# Reading an antibody interface with a lipoyl-binding domain

The target is a lipoyl-binding domain-containing protein from Chloroflexota, possibly just one domain of it. The binder is an antibody Fv.

Target sequence: MALIEVKMPKYGMTMTHGIIAKWHVSEGDHIEKGQPLLTIETEKVSTDLEAPASGTVVELTFAQDDEAEVGAVIAYIEES

Starting binder: VH: QVQLVQSGGGLVKPGGSLRLSCAASGFNFRYSLMSWIRQAPGKGLEWVSDIERGSDEAEYADFVKGRLTISRDNVKNSMYLHMNSLRVEDTAVYYCARFTPSKAVWGQGTLVTVSA VL: EIVMTQSPGTLSLSPGETATLSCRASQMVSSFYLAWYQQRRGQAPRLLIYGASRRHTDTPDRFRGSGSGTDFILTISRLEPEDFAVYYCQYRYDGPLTFGQGTKLEIK

The two are predicted to dock like this:
């Protein structure tokens, strides 16, 4: 089993951070690869970020409505 | 429901040894970064040590190097602080804690008194 | 190594007044990882503010965090008796977790 880090992606060259508009899961939930994990808002777009692996959500590092820097770990998934 | 329950502590003489325990529940202990924080009587909070997610890798404050050792037992969901060569200045309340950028969980604190 | 320096060391005020507490970092830090804690006598600390300005669950709206870079402020409006406590700022991005030395807010 591997611990997967989910990081705030960079959607544009000038993006420095994003807002976690909505978590679609809770800590302890099972998630499947490709399932929407959260909605990210930036200055220009609002888009879902999909789970990169199937497994159990270990930690949601930032709360809904929080800002996180590009590259910050925003969730941990224990790959099944 | 997330909880850290501490045990251990007490009075020891300088040069003595002690083990502090921190039992976790309500979260994924194995893959959580865990910390020890101490507070001497009437003083501020001072970071002691961390143990990394899913491993025995640890970091220590400079004042602690070589005397205190952090460990985890993922079967018992427990973290320990193994204290050796204790000094009077190690007298403090010791807290176990779990920090993320948006959350903090603290144990209730355990008093360690080092006195001749 | 980042050092967090709080001022003043002690602040004496009356209920109903506004407290302003300062936390200064020794170098530029990311506000996303700056937190404020309240510690009442005989208790473990509790998280009040995270991300420099985000109120944690159950933190009254009279607590307001602000600042960026090296300078961060906790403002407590309309002080209540339960607000007279010690306040710590905390920072960790990568490396050792750091606390400021604390500001004691005491009743005048």
């Amino acid at each position: 089993m591997a611990l997967i880090e989910v990081k705030m992606p960079k959607y544009g060259m000038t993006m420095t951070h994003g807002i976690i508009a909505k978590w679609h899961v809770s800590e302890g939930d099972h998630i499947e690869k490709g399932q929407p994990l959260l909605t990210i808002e930036t200055e220009k777009v609002s888009t879902d970020l999909e789970a990169p692996a199937s497994g159990t959500v270990v930690e949601l590092t930032f709360a809904q409505d929080d800002e996180a820097e590009v590259g910050a770990v925003i969730a941990y998934i224990e790959e099944s | 429901q997330v909880q850290l329950v501490q045990s251990g502590g007490g009075l020891v003489k300088p040069g003595g040894s002690l083990r502090l325990s921190c039992a976790a529940s309500g979260f994924n202990f194995r893959y959580s970064l865990m910390s020890w924080i101490r507070q001497a009587p009437g003083k501020g909070l001072e970071w002691v040590s961390d143990i990394e997610r899913g491993s025995d890798e640890a970091e220590y404050a400079d004042f602690v190097k070589g005397r205190l050792t952090i460990s985890r037992d993922n079967v018992k969901n427990s973290m320990y602080l193994h204290m050796n060569s204790l000094r009077v200045e190690d007298t403090a309340v010791y807290y176990c804690a779990r920090f993320t950028p948006s959350k903090a969980v603290w144990g209730q604190g355990t008093l360690v008194t080092v006195s001749a | 190594e980042i050092v967090m320096t709080q001022s003043p060391g002690t602040l004496s005020l009356s209920p109903g007044e506004t407290a302003t507490l300062s936390c200064r970092a020794s170098q530029m830090v990311s506000s996303f990882y700056l937190a404020w804690y309240q510690q009442r006598r005989g208790q473990a600390p509790r998280l009040l503010i995270y991300g420099a300005s985000r109120r944690h669950t159950d933190t009254p709206d009279r607590f307001r965090g602000s600042g960026s870079g090296t300078d961060f402020i906790l403002t407590i409006s309309r002080l209540e008796p339960e607000d007279f406590a010690v306040y710590y700022c905390q920072y960790r991005y990568d490396g050792p977790l750091t606390f400021g030395q604390g500001t004691k807010l005491e009743i005048k």

The site is rich in acidic residues. It centres on the target's stretch from Thr56 to Glu69, which also offers nonpolar surface at Val58 and Phe62, and takes in nearby residues such as Leu3, Glu27, Tyr76 and Glu78. Binder residues are labelled heavy or light and numbered sequentially along each chain.

All structures and outcomes here are computed, and none has been checked by experiment. Each variant is compared with the baseline, the best design up to that point.

## Variant 1

If the binder carries light p.Ser31Arg, does its binding to the target get stronger?

Prediction: Yes, it gets stronger.

In CDR-L1, light Ser31 has no steady contact with the target. Arginine is long and positively charged, and it forms a salt bridge with target Glu67. Added positive charge plausibly suits this acidic edge of the site. The replacement joins the baseline.

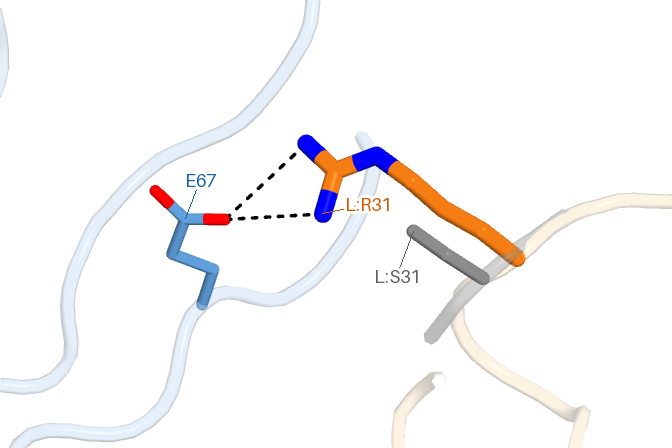
Light p.Ser31Arg beside target Glu67, with the old side chain in gray, the new one in orange and target residues in blue. Dashes in these pictures mark polar contacts in a single prediction; only those that persist from model to model count as bonds in the text.

## Variant 2

Does heavy p.Arg53Lys reduce the binder's affinity for the target?

Prediction: Yes, affinity seems to fall sharply.

Heavy Arg53, in CDR-H2, forms a salt bridge with target Glu59, hydrogen-bonds to Tyr76 and lies against Leu3 and Tyr76. With lysine, the binder cannot be placed reliably on the target. The charge is unchanged, so the loss probably reflects arginine's reach and its flat guanidinium group, which can engage several partners at once. The baseline keeps arginine.

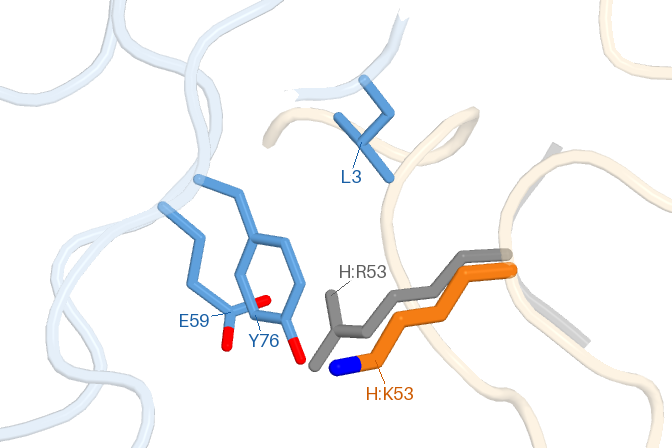
Heavy p.Arg53Lys, laid onto the baseline's pose, with target Leu3, Glu59 and Tyr76.

## Variant 3

Is it true that heavy p.Asn28Leu leaves binding to the target unaffected?

Prediction: Yes, essentially unaffected.

Heavy Asn28, in CDR-H1, rests on target Val58, and leucine does the same. Although it is more hydrophobic, leucine is similar in size and finds no new partner. Contacts appear elsewhere, including a salt bridge from heavy Arg98 to target Glu27, without a net benefit. The baseline is unchanged.

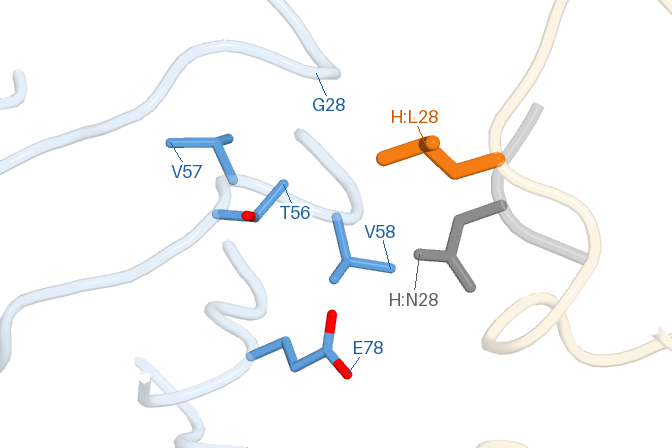
Heavy p.Asn28Leu near target Gly28, Thr56, Val57, Val58 and Glu78.

## Variant 4

Does heavy p.Tyr31Leu + p.Pro101Leu + p.Ser102His render the binder less effective at binding the target?

Prediction: Yes, far less effective.

In the baseline, heavy Tyr31 of CDR-H1 covers target Leu3, Val58 and Glu78. In CDR-H3, heavy Pro101 sits against target Thr61 and Phe62, while heavy Ser102 hydrogen-bonds to the Thr61 backbone.

The variant yields no dependable bound structure. Losing proline's rigidity or putting a bulky histidine close to the target backbone could disturb the loop, but the lost tyrosine ring could matter as much. All three replacements are dropped.

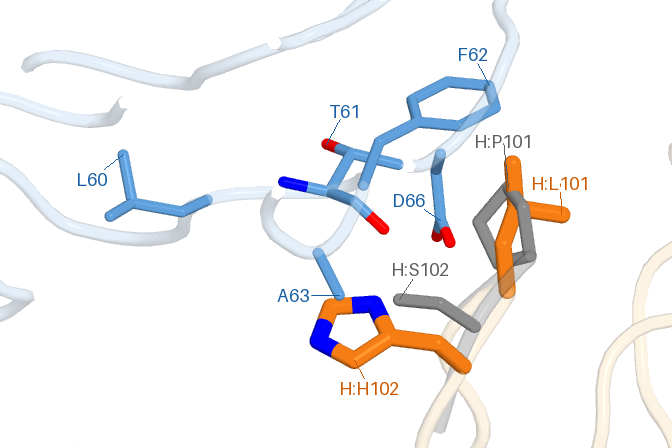
Heavy p.Pro101Leu + p.Ser102His with target Leu60, Thr61, Phe62, Ala63 and Asp66.

## Variant 5

With light p.Phe32His, does the binder hold the target more firmly?

Prediction: No, about as firmly as before.

Light Phe32, in CDR-L1, lies across target His17, Glu67 and Glu69. Histidine keeps both glutamate contacts and loses His17. A smaller, more polar ring apparently serves about as well on this polar surface. The baseline retains phenylalanine.

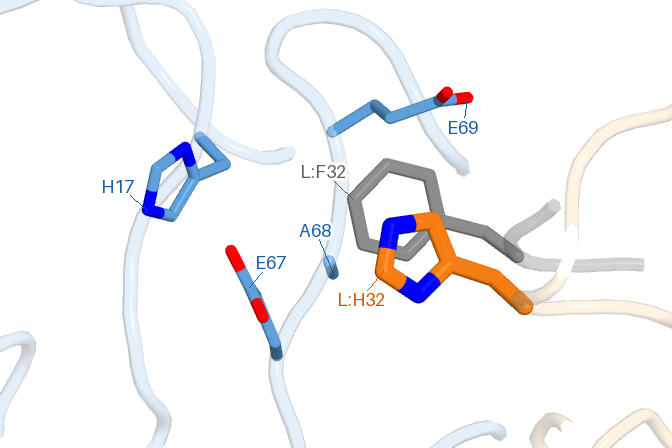
Light p.Phe32His with target His17, Glu67, Ala68 and Glu69.

## Variant 6

If the binder carries heavy p.Tyr31Val + p.Ser102Ala + light p.Arg31Val, does its binding get stronger?

Prediction: No, it weakens greatly instead.

At heavy 31, valine still touches target Leu3 and Val58 but no longer reaches Glu78. Heavy Ala102 leans on target Phe62, but serine's hydrogen bonds to Thr61 are gone. Light Val31 gives up the salt bridge to target Glu67 and has no lasting contact in its place.

A new salt bridge from heavy Arg30 to target Glu78 does not make up the difference. Each replacement removes a polar group, and their shares of the loss cannot be separated. None is kept.

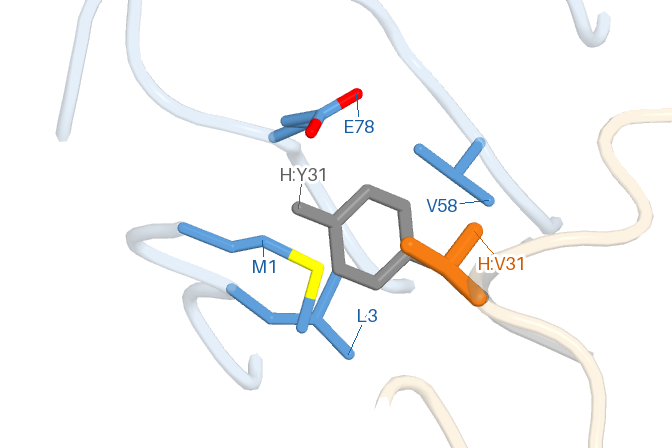
Heavy p.Tyr31Val with target Met1, Leu3, Val58 and Glu78.

## Variant 7

Does light p.Arg31Lys reduce the binder's affinity for the target?

Prediction: No, affinity seems steady.

Lysine at this CDR-L1 position does not maintain the salt bridge to target Glu67, or any other persistent contact. That bridge therefore seems not to be the whole reason arginine outperforms serine. Positive charge near the acidic surface may be enough. Arginine stays in the baseline.

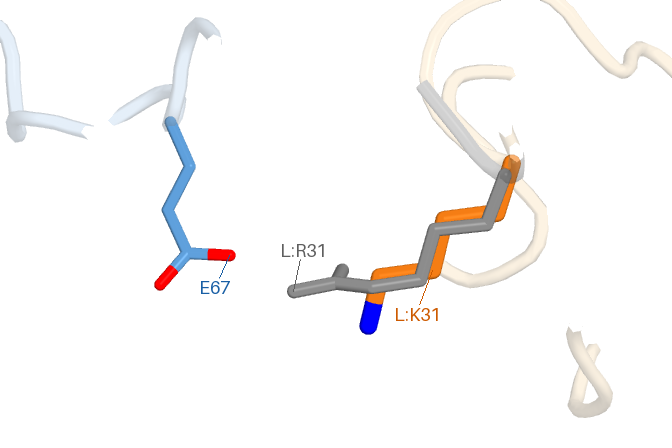
Light p.Arg31Lys beside target Glu67.

## Variant 8

Is it true that heavy p.Tyr31His + p.Ser32Asp + p.Arg53Lys leaves binding unaffected?

Prediction: No, binding drops steeply.

The replacements shrink the ring that covers target Leu3, Val58 and Glu78, put a negative charge where CDR-H1 residue Ser32 grazes target Glu59, and remove the arginine that engages Glu59 and Tyr76. No trustworthy pose emerges.

Aspartate might repel Glu59. However, heavy p.Arg53Lys causes a large predicted loss by itself, so this variant says little about the other two replacements. The baseline stands.

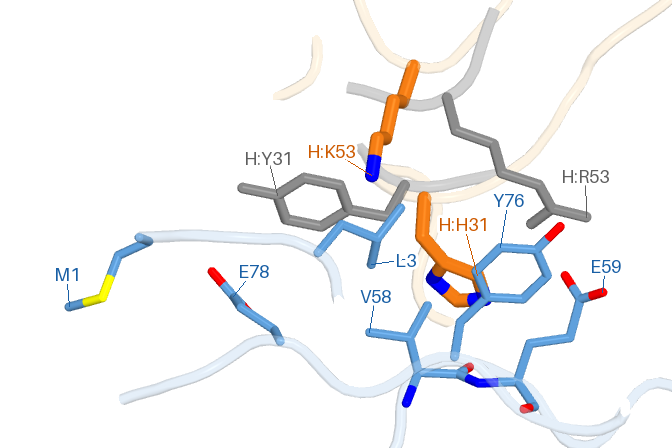
Heavy p.Tyr31His + p.Arg53Lys, laid onto the baseline's pose, with target Met1, Leu3, Val58, Glu59, Tyr76 and Glu78.

## Variant 9

Does heavy p.Asn28Phe render the binder less effective at binding the target?

Prediction: No, more effective.

Where asparagine touches only target Val58, phenylalanine extends to Gly28 and Thr56 as well. Heavy Tyr31 also gains a hydrogen bond to target Glu78, but that bond appears with leucine at heavy 28 too, without benefit. The broad ring's extra coverage is the likelier explanation. The replacement joins the baseline.

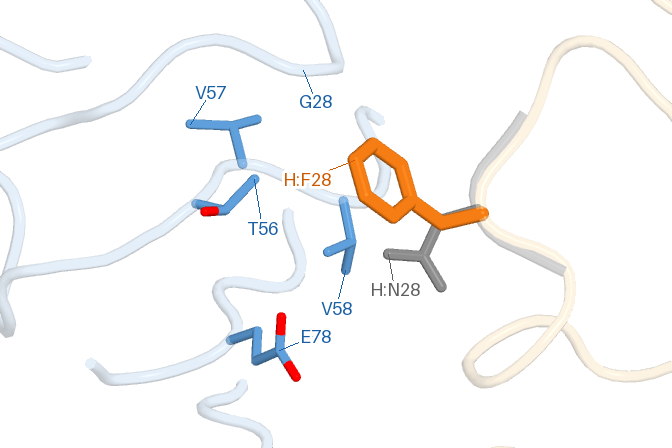
Heavy p.Asn28Phe near target Gly28, Thr56, Val57, Val58 and Glu78.

## Variant 10

With light p.Arg54Lys, does the binder hold the target more firmly?

Prediction: No, about as firmly as before.

Light Arg54, in CDR-L2, rests against target Asp65 and forms a salt bridge with Asp66. Lysine preserves the bridge and hydrogen-bonds to the Asp65 backbone. In contrast to heavy 53, this position seems to accept either positive side chain. The baseline keeps arginine.

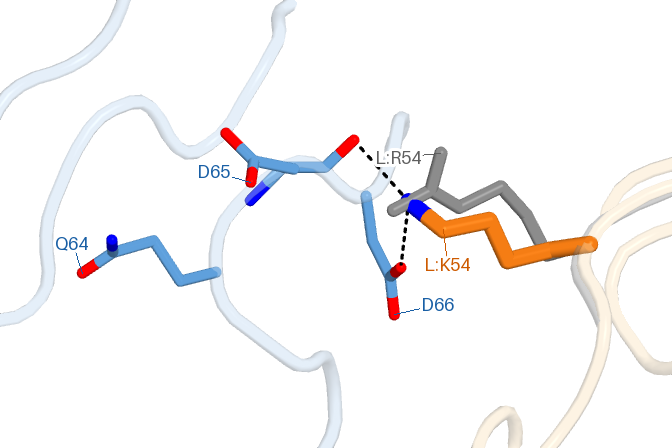
Light p.Arg54Lys with target Gln64, Asp65 and Asp66.

## Variant 11

If the binder carries heavy p.Phe99Leu, does its binding get stronger?

Prediction: Yes, it gets stronger.

Neither side chain at this CDR-H3 position makes steady contact with the target, so direct contacts do not explain the result. The surroundings do shift. Heavy Arg98 moves its salt bridge from target Glu59 to Glu27, heavy Arg53 settles against Glu59, and light Tyr33 meets Phe62. Heavy Tyr31 and Arg53 both leave target Leu3.

The smaller side chain may let the loops seat differently. The replacement joins the baseline.

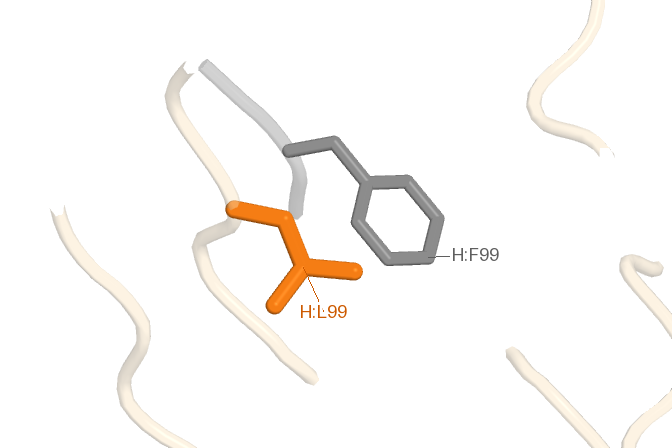
Heavy p.Phe99Leu, with no target residue close enough to be drawn.

## Variant 12

Does heavy p.Thr100Ile + light p.Tyr50Arg + p.His56Phe reduce the binder's affinity for the target?

Prediction: No, affinity seems to increase.

At framework position light 50, tyrosine packs against target Asp66 and hydrogen-bonds to it, whereas arginine forms a salt bridge. Heavy Ile100, in CDR-H3, touches target Glu59 as threonine does. Light 56, in CDR-L2, has no stable target contact with either side chain.

Nearby, heavy Ser102 gains hydrogen bonds to the backbone of target Leu60 and Thr61, and it contacts Ala63. Better charge pairing and a closer CDR-H3 fit are both plausible causes, but no replacement is tested alone. All three join the baseline.

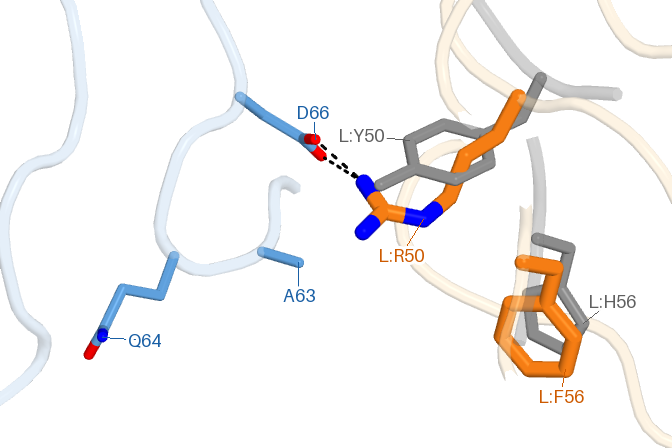
Light p.Tyr50Arg + p.His56Phe with target Ala63, Gln64 and Asp66.

## Variant 13

Is it true that heavy p.Phe28Asn leaves binding unaffected?

Prediction: Yes, essentially unaffected.

Restoring asparagine gives up contacts with target Glu27, Gly28 and Thr56, leaving Val58. Meanwhile, heavy Tyr31 regains target Leu3 and Val58, and heavy Arg53 shifts its packing from Glu59 to Leu3. These adjustments may compensate, which suggests that phenylalanine's earlier advantage depends on the rest of the design. The baseline keeps phenylalanine.

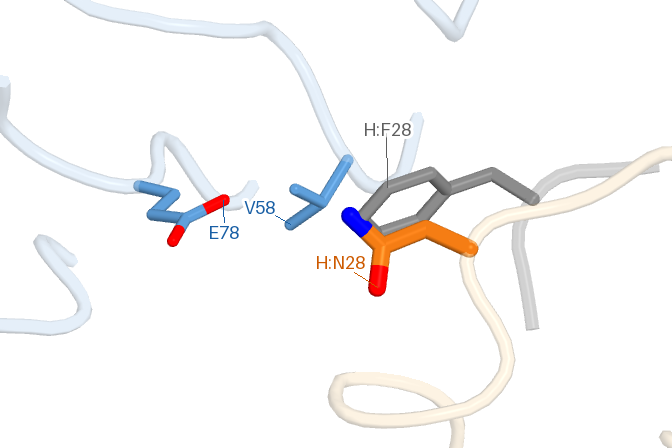
Heavy p.Phe28Asn, with the old binder laid onto the new pose, near target Val58 and Glu78.

## Variant 14

Does heavy p.Gly54Asn render the binder less effective at binding the target?

Prediction: No, about equally effective.

Heavy Gly54, in CDR-H2, only brushes target Met1 and Leu3, and asparagine finds no regular partner. Heavy Tyr31 gains contacts with target Leu3, Val58 and Glu78, while others fade, including the salt bridge from heavy Arg30 to Glu78. The position appears peripheral, and the baseline is unchanged.

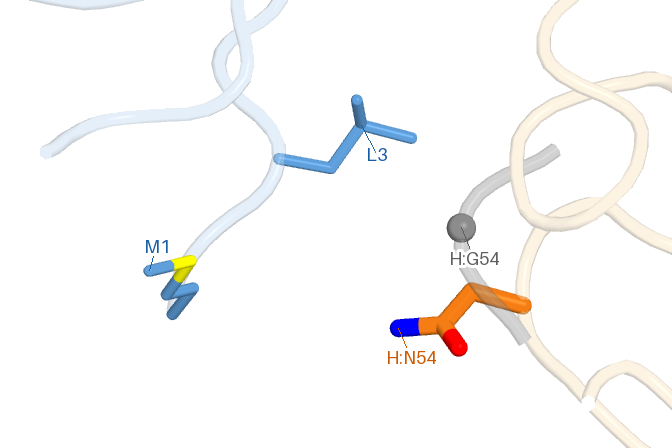
Heavy p.Gly54Asn near target Met1 and Leu3.

## Variant 15

With light p.Ser30Ile, does the binder hold the target more firmly?

Prediction: No, about as firmly as before.

Light Ser30, in CDR-L1, hydrogen-bonds to target Glu69. Isoleucine has no hydroxyl and only skims that residue, while the heavy-chain contacts shift as in variant 14. The hydrogen bond seems dispensable, perhaps because water can satisfy the glutamate just as well. The baseline retains serine.

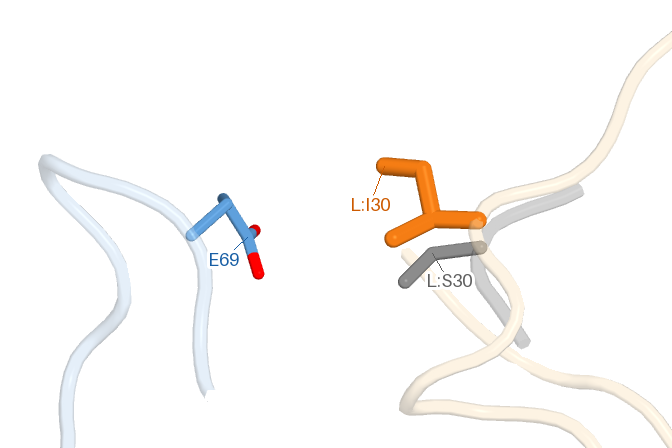
Light p.Ser30Ile beside target Glu69.

## Variant 16

If the binder carries heavy p.Arg53Tyr, does its binding get stronger?

Prediction: No, it weakens instead.

Tyrosine still lies against target Tyr76, but it loses arginine's hydrogen bond to that residue and the salt bridge to Glu59. Heavy Arg98 picks up a bridge to Glu59, which seems insufficient. Taken with the lysine result, this suggests that neither a flat group nor a positive charge is enough alone, and arginine supplies both. The baseline keeps it.

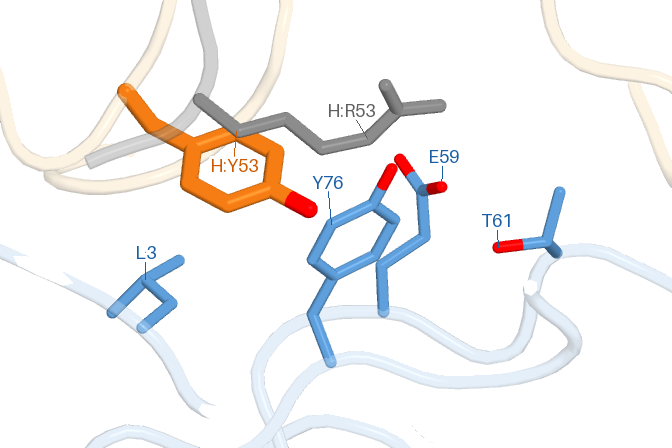
Heavy p.Arg53Tyr with target Leu3, Glu59, Thr61 and Tyr76.

## The best design

The best design is variant 12, which carries heavy p.Asn28Phe + p.Phe99Leu + p.Thr100Ile and light p.Ser31Arg + p.Tyr50Arg + p.His56Phe. It is predicted to bind far better than the starting binder, and its interface is modelled with confidence.

Final binder: VH: QVQLVQSGGGLVKPGGSLRLSCAASGFFFRYSLMSWIRQAPGKGLEWVSDIERGSDEAEYADFVKGRLTISRDNVKNSMYLHMNSLRVEDTAVYYCARLIPSKAVWGQGTLVTVSA VL: EIVMTQSPGTLSLSPGETATLSCRASQMVSRFYLAWYQQRRGQAPRLLIRGASRRFTDTPDRFRGSGSGTDFILTISRLEPEDFAVYYCQYRYDGPLTFGQGTKLEIK

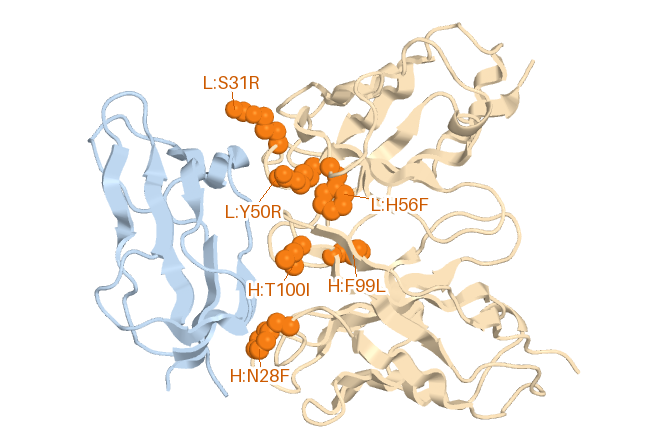
The whole final complex, with the target in pale blue, the binder in pale orange and side chains that differ from the start as orange spheres.

## What this target wants from a binder

The predictions favor positive side chains facing the target's acidic residues. The clearest requirement is arginine at heavy 53, engaging target Glu59 and Tyr76. Light 31, near Glu67, and light 54, at Asp66, accept arginine or lysine. Light Arg50 also pairs with Asp66, although its own contribution is unknown. On the heavy chain, Arg98 and Lys103 meet target Glu27, and Arg30 meets Glu78.

The favored design also fits CDR-H3 closely against target Leu60 to Ala63, with heavy Pro101 packing and heavy Ser102 bonding to the backbone. Behind that contact, leucine is preferred to phenylalanine at heavy 99. Rings at heavy 31 and light 32 cover the flanks, and phenylalanine at heavy 28 helps in one setting but is dispensable in another. Light 30 and heavy 54 tolerate the replacements tried, without gain.

The predictions argue against lysine or tyrosine at heavy 53. They also urge caution with heavy Tyr31, Pro101 and Ser102: every variant that alters any of them suffers a large predicted loss, though always alongside other replacements.